# A minibinder against the iron-sulphur binding domain of an NADH-ubiquinone oxidoreductase subunit

The target was a bacterial protein containing the iron-sulphur binding domain of the NADH-ubiquinone oxidoreductase 51 kDa subunit; the sequence may cover just one domain.

Target sequence: MDEHSCMVDVARYFMEFCMSESCGKCVPCRVGTAEMYELLSRIVQGRANSADMALLQELCEVVKYTSLCGLGQAAPNPVLSTIKYFEPEYLAHIVDHVCPAGQCQFEAVIQEVQS

The 75-residue starting binder: SKEYYKIVILMLKDMGEDEDADNLEDDYIEVIKKAKKNGESDDEVKKRIFYFGKLLKILERKYKKFLAEKKKKNN

Computed backbone of the complex, before any changes:
């Protein structure tokens, strides 16, 4: 276990890897990994709410049960695992807008300025 | 239903996701075929069919977001 890492950001980084390694053949894998990455990015950036968390969990189930390829079937597992075992870290980002590991930069203000 | 499937295929094409549009039905057929070959129960297969329905809803939601982003760029 890496005590210096945000487990939400670890899941996001893993999902970025899955996006890049997707075979591109199966729709659930291609679309699903990109959408999971977006939702995880929202969480680490402080842009997510409880509806996004619920959608992330639903999306994990959808991708797991509809993917033809092994990557798509496995990709949701680290997300589901980190939600199960590190739920307080997810809730800290979503409810409290704080990263317990001190790693994540919250972008809600930054996005408003840039648009 | 088959009609909703066709609508989602057109949405994918409008987003420029032609490969996904071409593969969507084949993905469904192959996943269900593989599940039955692997000995999954009828209830397990129904679960996968249920999640394919949810996948279609996710793709439609993605299309609506795509349209909303185009509207923002035009403003």

The site on the target combined a hydrophobic patch, around Val27, Pro28, Val31 and Val62, with charged residues including Arg30, Glu35 and Glu61. Target Tyr65, Thr66 and the loop residue Leu68 offered further packing surface. The binder engaged it mainly through helices 2 and 3.

All structures here were computed, and every effect on binding is a prediction, not a measurement. Mutations were always in the binder, and target residues are identified as such.

## The hydrophobic patch and its polar neighbours

The first candidate combined Asp20Glu in helix 2 with Leu59Phe in helix 3. Asp20 had rested against target Val27 and formed a salt bridge with target Arg30, while Leu59 touched target Val31. Predicted affinity decreased. The binder could not be placed reliably, so crowding by the larger side chains was only a guess.

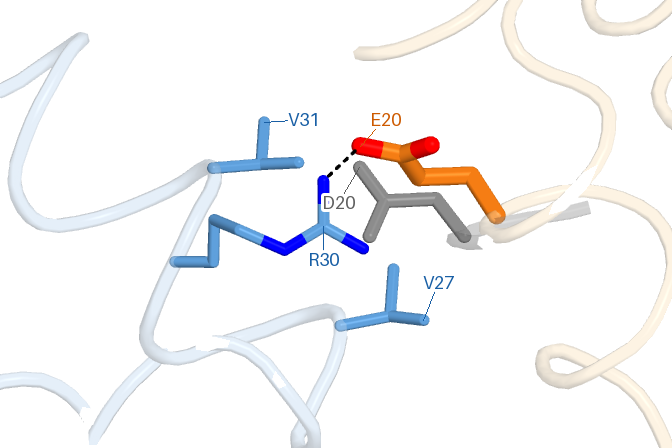
Asp20Glu beside target Val27, Arg30 and Val31, with the old side chain gray, the new one orange and the target residues blue. In every panel, a dashed line is a polar contact in that particular model; the text counts only contacts that most of the models share.

Tyr51Lys and Leu59Met, also made on the starting design, replaced a helix 3 ring lying across target Glu61, Val62 and Tyr65, and the leucine against target Val31. The result was a predicted loss, with no dependable binding geometry. Flexible chains may have packed less well, though neither mutation could be blamed alone.

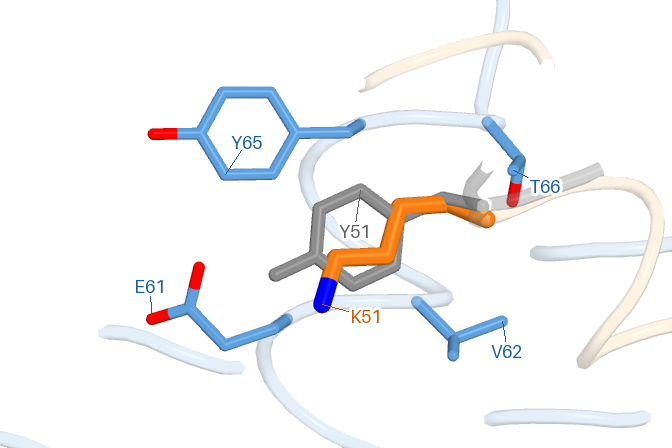
Tyr51Lys with target Glu61, Val62, Tyr65 and Thr66.

Next came Glu17Asp and Phe52Thr. Glu17, in a loop, had paired with target Arg30, and Phe52 in helix 3 had leaned on target Thr66. Predicted affinity fell, and the pose was uncertain. Both replacements were shorter and may have struggled to reach their partners.

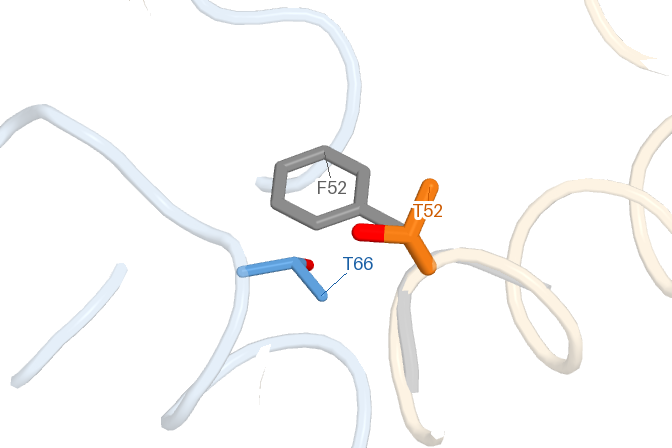
Phe52Thr with target Thr66.

Glu19Lys in helix 2 and Lys65Phe in helix 3 altered residues without persistent target contacts. This candidate showed a predicted loss. Neither new side chain engaged the target steadily, so the contacts left the result unexplained.

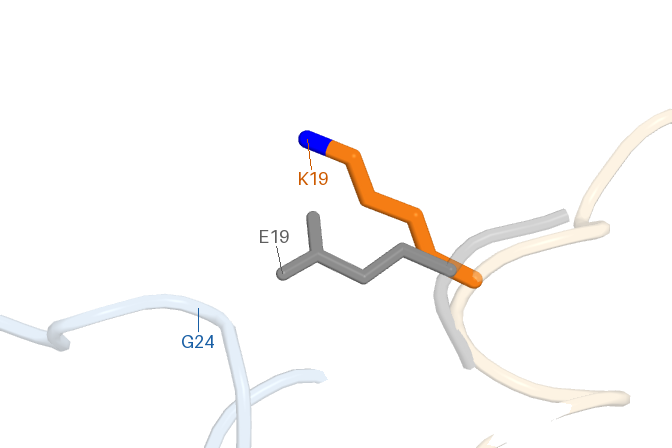
Glu19Lys with target Gly24.

Lys13Arg in helix 1 and Lys65Arg preserved the charge of two lysines that had no regular partner on the target. Predicted affinity was essentially unchanged, and the starting design remained the running best. Arg65 formed a salt bridge with target Glu35, but binder Glu17 lost its bridge to target Arg30; the effects may have cancelled.

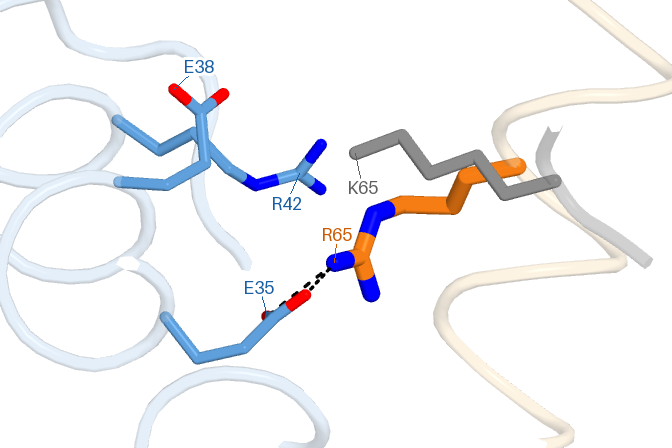
Lys65Arg with target Glu35, Glu38 and Arg42.

Asp20Met was then paired with Lys62Tyr. Asp20 had contacted target Val27 and Arg30, while Lys62 in helix 3 lay against target Val31 and formed a salt bridge with target Glu35. Predicted affinity increased, making this the running best. Met20 spread over target Val27, Arg30 and Val31, and Tyr62 covered target Val31 and Glu35. Elsewhere, binder Arg61 reached target Leu55, and binder Lys65 took over the pairing with target Glu35. Burying more nonpolar surface plausibly outweighed the surrendered salt bridges, although the credit belonged to the pair.

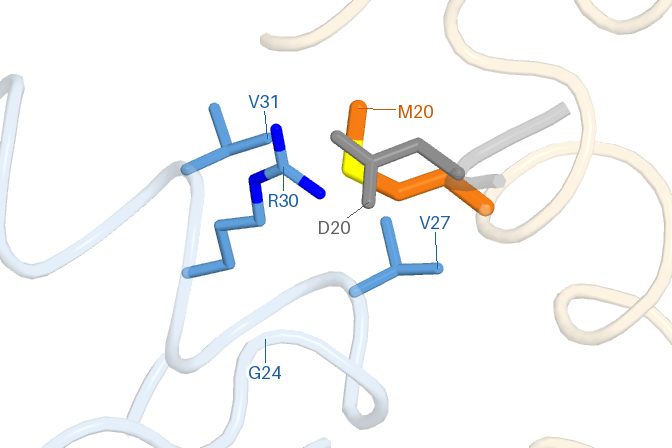
Asp20Met with target Gly24, Val27, Arg30 and Val31.

## The middle of helix 3 and the flanking contacts

On that new background, Leu55Trp and Lys65Arg changed a leucine seated against target Pro28 and Val62 and the lysine now paired with target Glu35. Predicted affinity decreased sharply. No trustworthy pose emerged, but the bulky indole seemed a likelier cause than the conservative arginine.

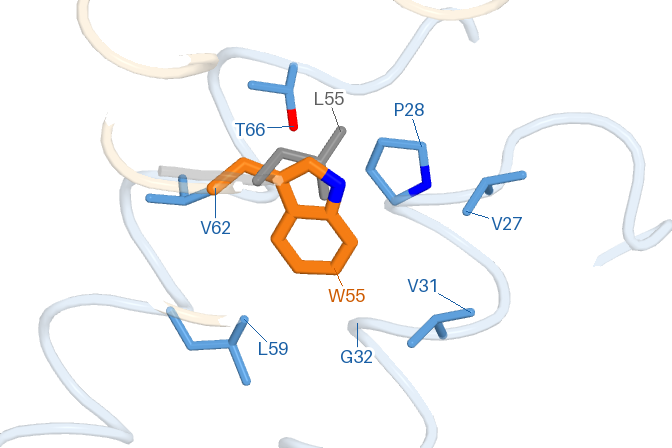
Leu55Trp with target Val27, Pro28, Val31, Gly32, Leu59, Val62 and Thr66.

Another candidate joined Tyr51Leu to Leu55Trp, altering the ring on target Glu61, Val62 and Tyr65 and the leucine on target Pro28 and Val62. A large predicted loss followed. Leu51 kept the tyrosine's partners, and Trp55 added target Val27 and Thr66, hydrogen bonding to the latter. Despite new salt bridges elsewhere, binder Met20 left target Val31, and binder Asn23 lost its hydrogen bond to the backbone of target Lys25. Accommodating the indole may have shifted helix 2.

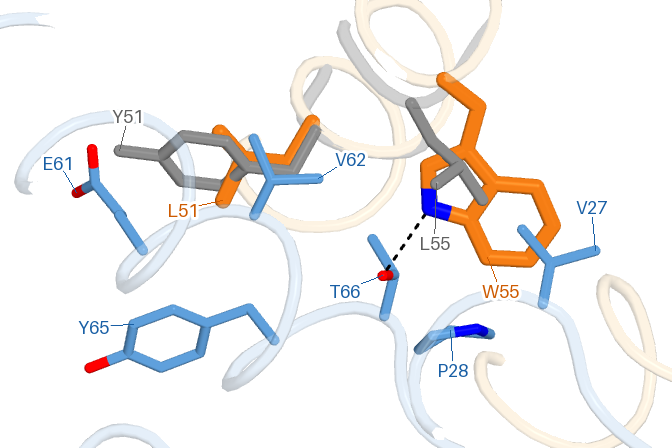
Leu55Trp and Tyr51Leu with target Val27, Pro28, Glu61, Val62, Tyr65 and Thr66.

Tyr28Phe and Lys34Arg, both in helix 2, were tried with Lys65Arg. Tyr28 had made no lasting contact, Lys34 only grazed target Leu68, and Lys65 paired with target Glu35. The trio gave a predicted gain and was carried forward. Phe28 met target Thr66, Arg34 settled on target Leu68, and Arg65 kept the bridge while reaching target Glu38. Binder Glu19 also paired with target Lys25, although some contacts faded, including that of binder Phe52 with target Thr66. Broader packing around the edges probably helped, but no single mutation was isolated.

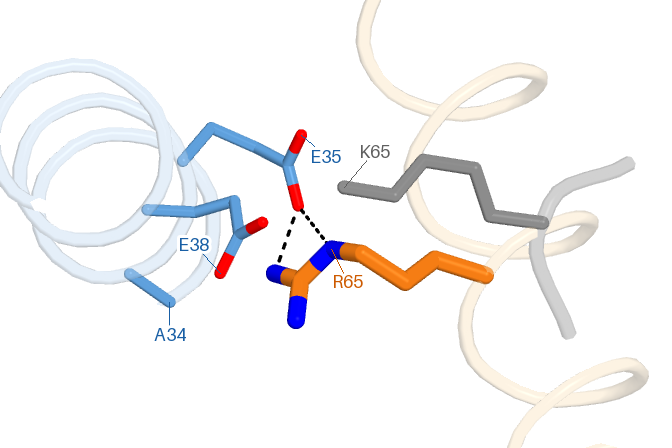
Lys65Arg with target Ala34, Glu35 and Glu38.

Leu55Trp, Lys57Arg and Leu59Ile were then introduced along helix 3. Leu55 had touched target Pro28 and Val62, Leu59 now touched target Val27 and Val31, and Lys57 had no stable partner. Predicted affinity dropped steeply. The complex was too uncertain to interpret, though tryptophan was again a suspect.

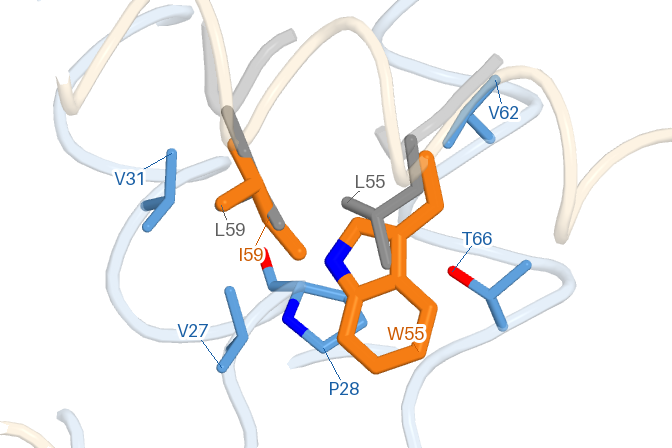
Leu55Trp and Leu59Ile with target Val27, Pro28, Val31, Val62 and Thr66.

Tyr51Leu and Leu55Trp returned on the updated running best, where Tyr51 still covered target Glu61, Val62 and Tyr65, and Leu55 met target Pro28 and Val62. The predicted loss was again large. Leu51 retained its neighbours, while Trp55 extended to target Val27, Val31, Gly32 and Val63 and hydrogen bonded to target Thr66. Those extra contacts may have reflected crowding more than a good fit.

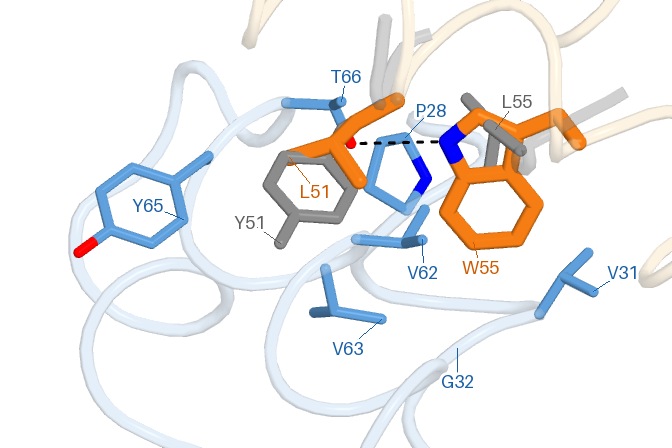
Leu55Trp and Tyr51Leu with target Pro28, Val31, Gly32, Val62, Val63, Tyr65 and Thr66.

Tyr51Leu next appeared with Lys57Arg and Glu69Lys. Of these helix 3 residues, only Tyr51 had consistently engaged the target, at Glu61, Val62 and Tyr65. Predicted affinity held about level, and the mutations were not kept. Leu51 preserved that packing, Arg57 and Lys69 found no steady partners, and binder Lys47 bridged to target Glu61. Leucine therefore seemed tolerable at position 51, pointing to Trp55 as the main liability in the preceding candidate.

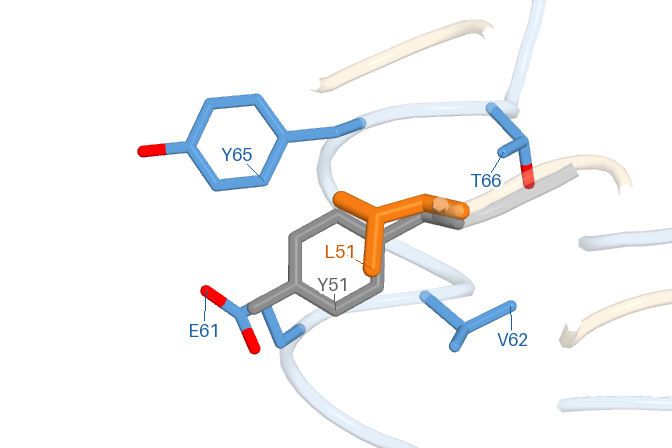
Tyr51Leu with target Glu61, Val62, Tyr65 and Thr66.

## The acidic residues and the Leu68 loop of the target

Tyr51Asp, Phe52Tyr and Tyr62Trp changed three aromatic residues. Tyr51 had lain across target Glu61, Val62 and Tyr65, Phe52 brushed target Thr66, and Tyr62 covered target Val31 and Glu35. Together they decreased predicted affinity. Asp51 lost target Tyr65 and put a negative charge beside target Glu61, Tyr52 remained marginal, and Trp62 held only target Val31. Charge repulsion and reduced packing were both plausible causes.

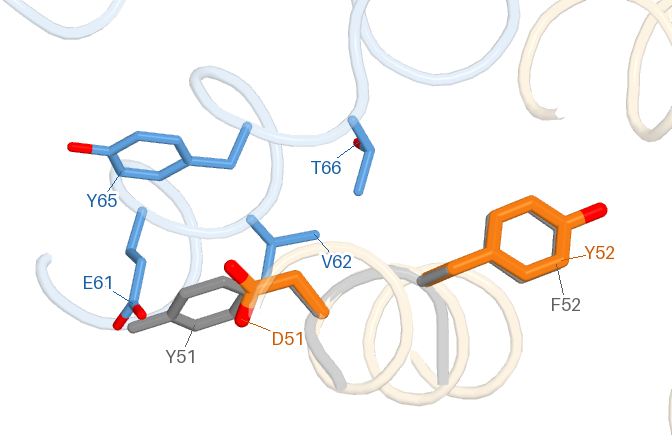
Tyr51Asp and Phe52Tyr with target Glu61, Val62, Tyr65 and Thr66.

Asp27Glu in helix 2 came with Phe52Tyr and Arg65Ala. Asp27 had rested on target Leu68, Phe52 skimmed target Thr66, and Arg65 engaged target Glu35 and Glu38. This brought a large predicted loss. Glu27 added packing on target Cys26 and a hydrogen bond to the backbone of target Val27, and Tyr52 changed little. Ala65, however, had no lasting contact, and binder Arg61 also lost its bridge to target Glu35. Leaving that carboxylate without either arginine may have been the main cost.

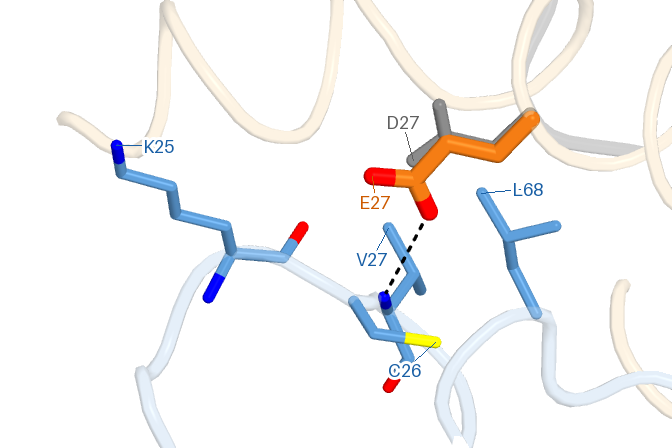
Asp27Glu with target Lys25, Cys26, Val27 and Leu68.

## Around target Val27 and Val31

Tyr4Met in helix 1 accompanied Leu55Trp. Tyr4 had no sustained target contact, whereas Leu55 sat on target Pro28 and Val62. Predicted affinity went down. Met4 stayed uninvolved, while Trp55 spread across the hydrophobic patch and hydrogen bonded to target Thr66. Binder Leu12 and Phe52 gained contacts with target Val27 and Thr66, respectively, as binder Leu59 and Phe28 lost them. The indole again appeared to rearrange the surrounding packing.

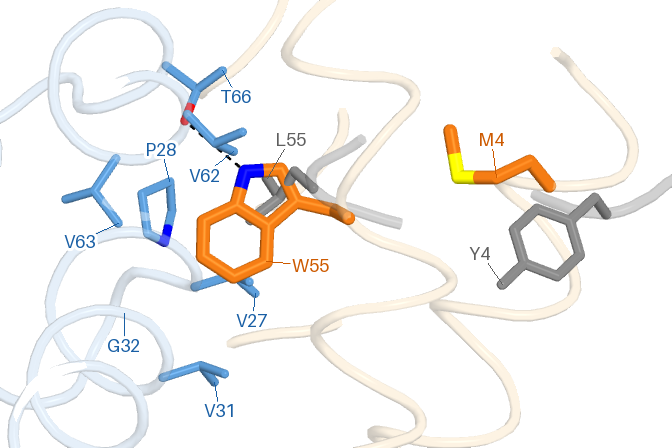
Leu55Trp and Tyr4Met with target Val27, Pro28, Val31, Gly32, Val62, Val63 and Thr66.

Ile58Val and Leu59Ile altered adjacent helix 3 residues. Binder Ile58 had touched target Leu59, and binder Leu59 had touched target Val27 and Val31. A predicted gain made this candidate the running best. Val58 contacted target Glu35 and Leu59, while Ile59 kept only target Val27. Binder Tyr62 reached target Ala34, and binder Lys47 hydrogen bonded to target Tyr65. The compact, branched side chains may have let the helix sit more snugly, though their separate contributions were unresolved.

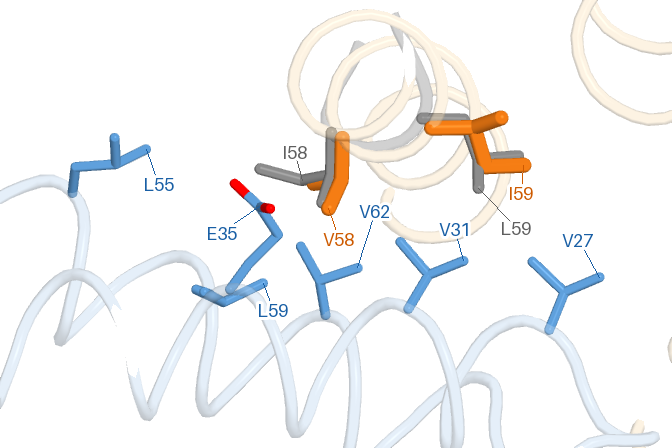
Ile58Val and Leu59Ile with target Val27, Val31, Glu35, Leu55, Leu59 and Val62.

Leu12Phe in helix 1 and Asp27Leu were made on that design. Leu12 had only just reached target Val27, and Asp27 lay against target Leu68. Predicted affinity decreased. Phe12 packed against target Val27 and Val31, and Leu27 against target Pro28 and Leu68. Binder Asn23 regained its hydrogen bond to the backbone of target Lys25, but binder Met20 and Phe28 lost their contacts with target Lys25 and Thr66, respectively. The added nonpolar bulk may have displaced useful packing.

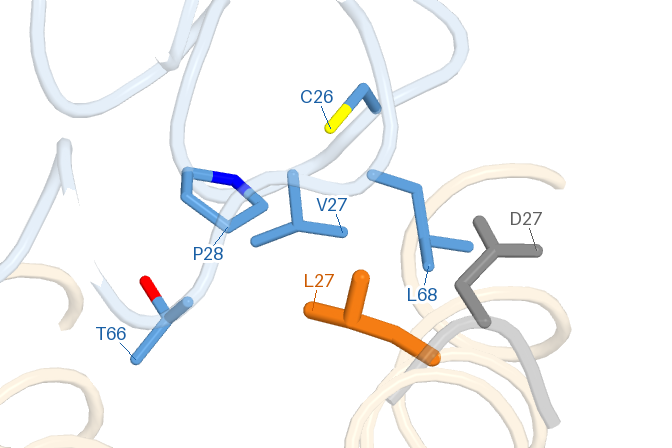
Asp27Leu with target Cys26, Val27, Pro28, Thr66 and Leu68.

## The whole interface

The overall best was the candidate that added Ile58Val and Leu59Ile to Asp20Met, Lys62Tyr, Tyr28Phe, Lys34Arg and Lys65Arg. It showed a large predicted gain over the start, and its interface was modelled with confidence.

Its sequence: SKEYYKIVILMLKDMGEDEMADNLEDDFIEVIKRAKKNGESDDEVKKRIFYFGKLLKVIERYYKRFLAEKKKKNN

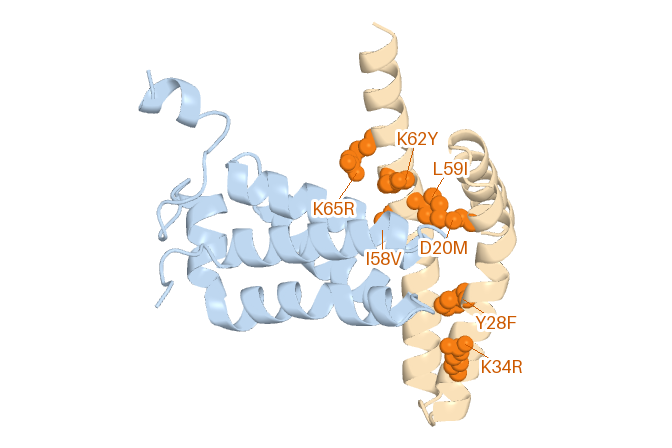
The final complex, with the target pale blue, the binder pale orange and the side chains that differ from the start as orange spheres.

The predictions favored moderately sized aliphatic side chains over the target's hydrophobic patch: binder Met20, Leu24, Leu55, Val58 and Ile59. Beside them, binder Tyr62 covered target Val31, Ala34 and Glu35, and position 51 suited tyrosine, or apparently leucine, against target Glu61, Val62 and Tyr65. Binder Phe28 met target Thr66, binder Asp27, Glu30, Val31 and Arg34 gathered around target Leu68, and binder Lys47 and Arg48 hydrogen bonded to target Tyr65.

Around that core they favored complementary charge, with binder Glu17 facing target Arg30, binder Lys54 facing target Glu58, and binder Arg61 and Arg65 facing target Glu35. Because mutations came in groups, these individual preferences remained inferences. On the binder, the predictions argued against an acid at position 51, alanine at 65, and the pairing of Phe12 with Leu27. Most consistently, they argued against tryptophan at 55, which accompanied a predicted loss in every combination tried, even when it touched more of the target.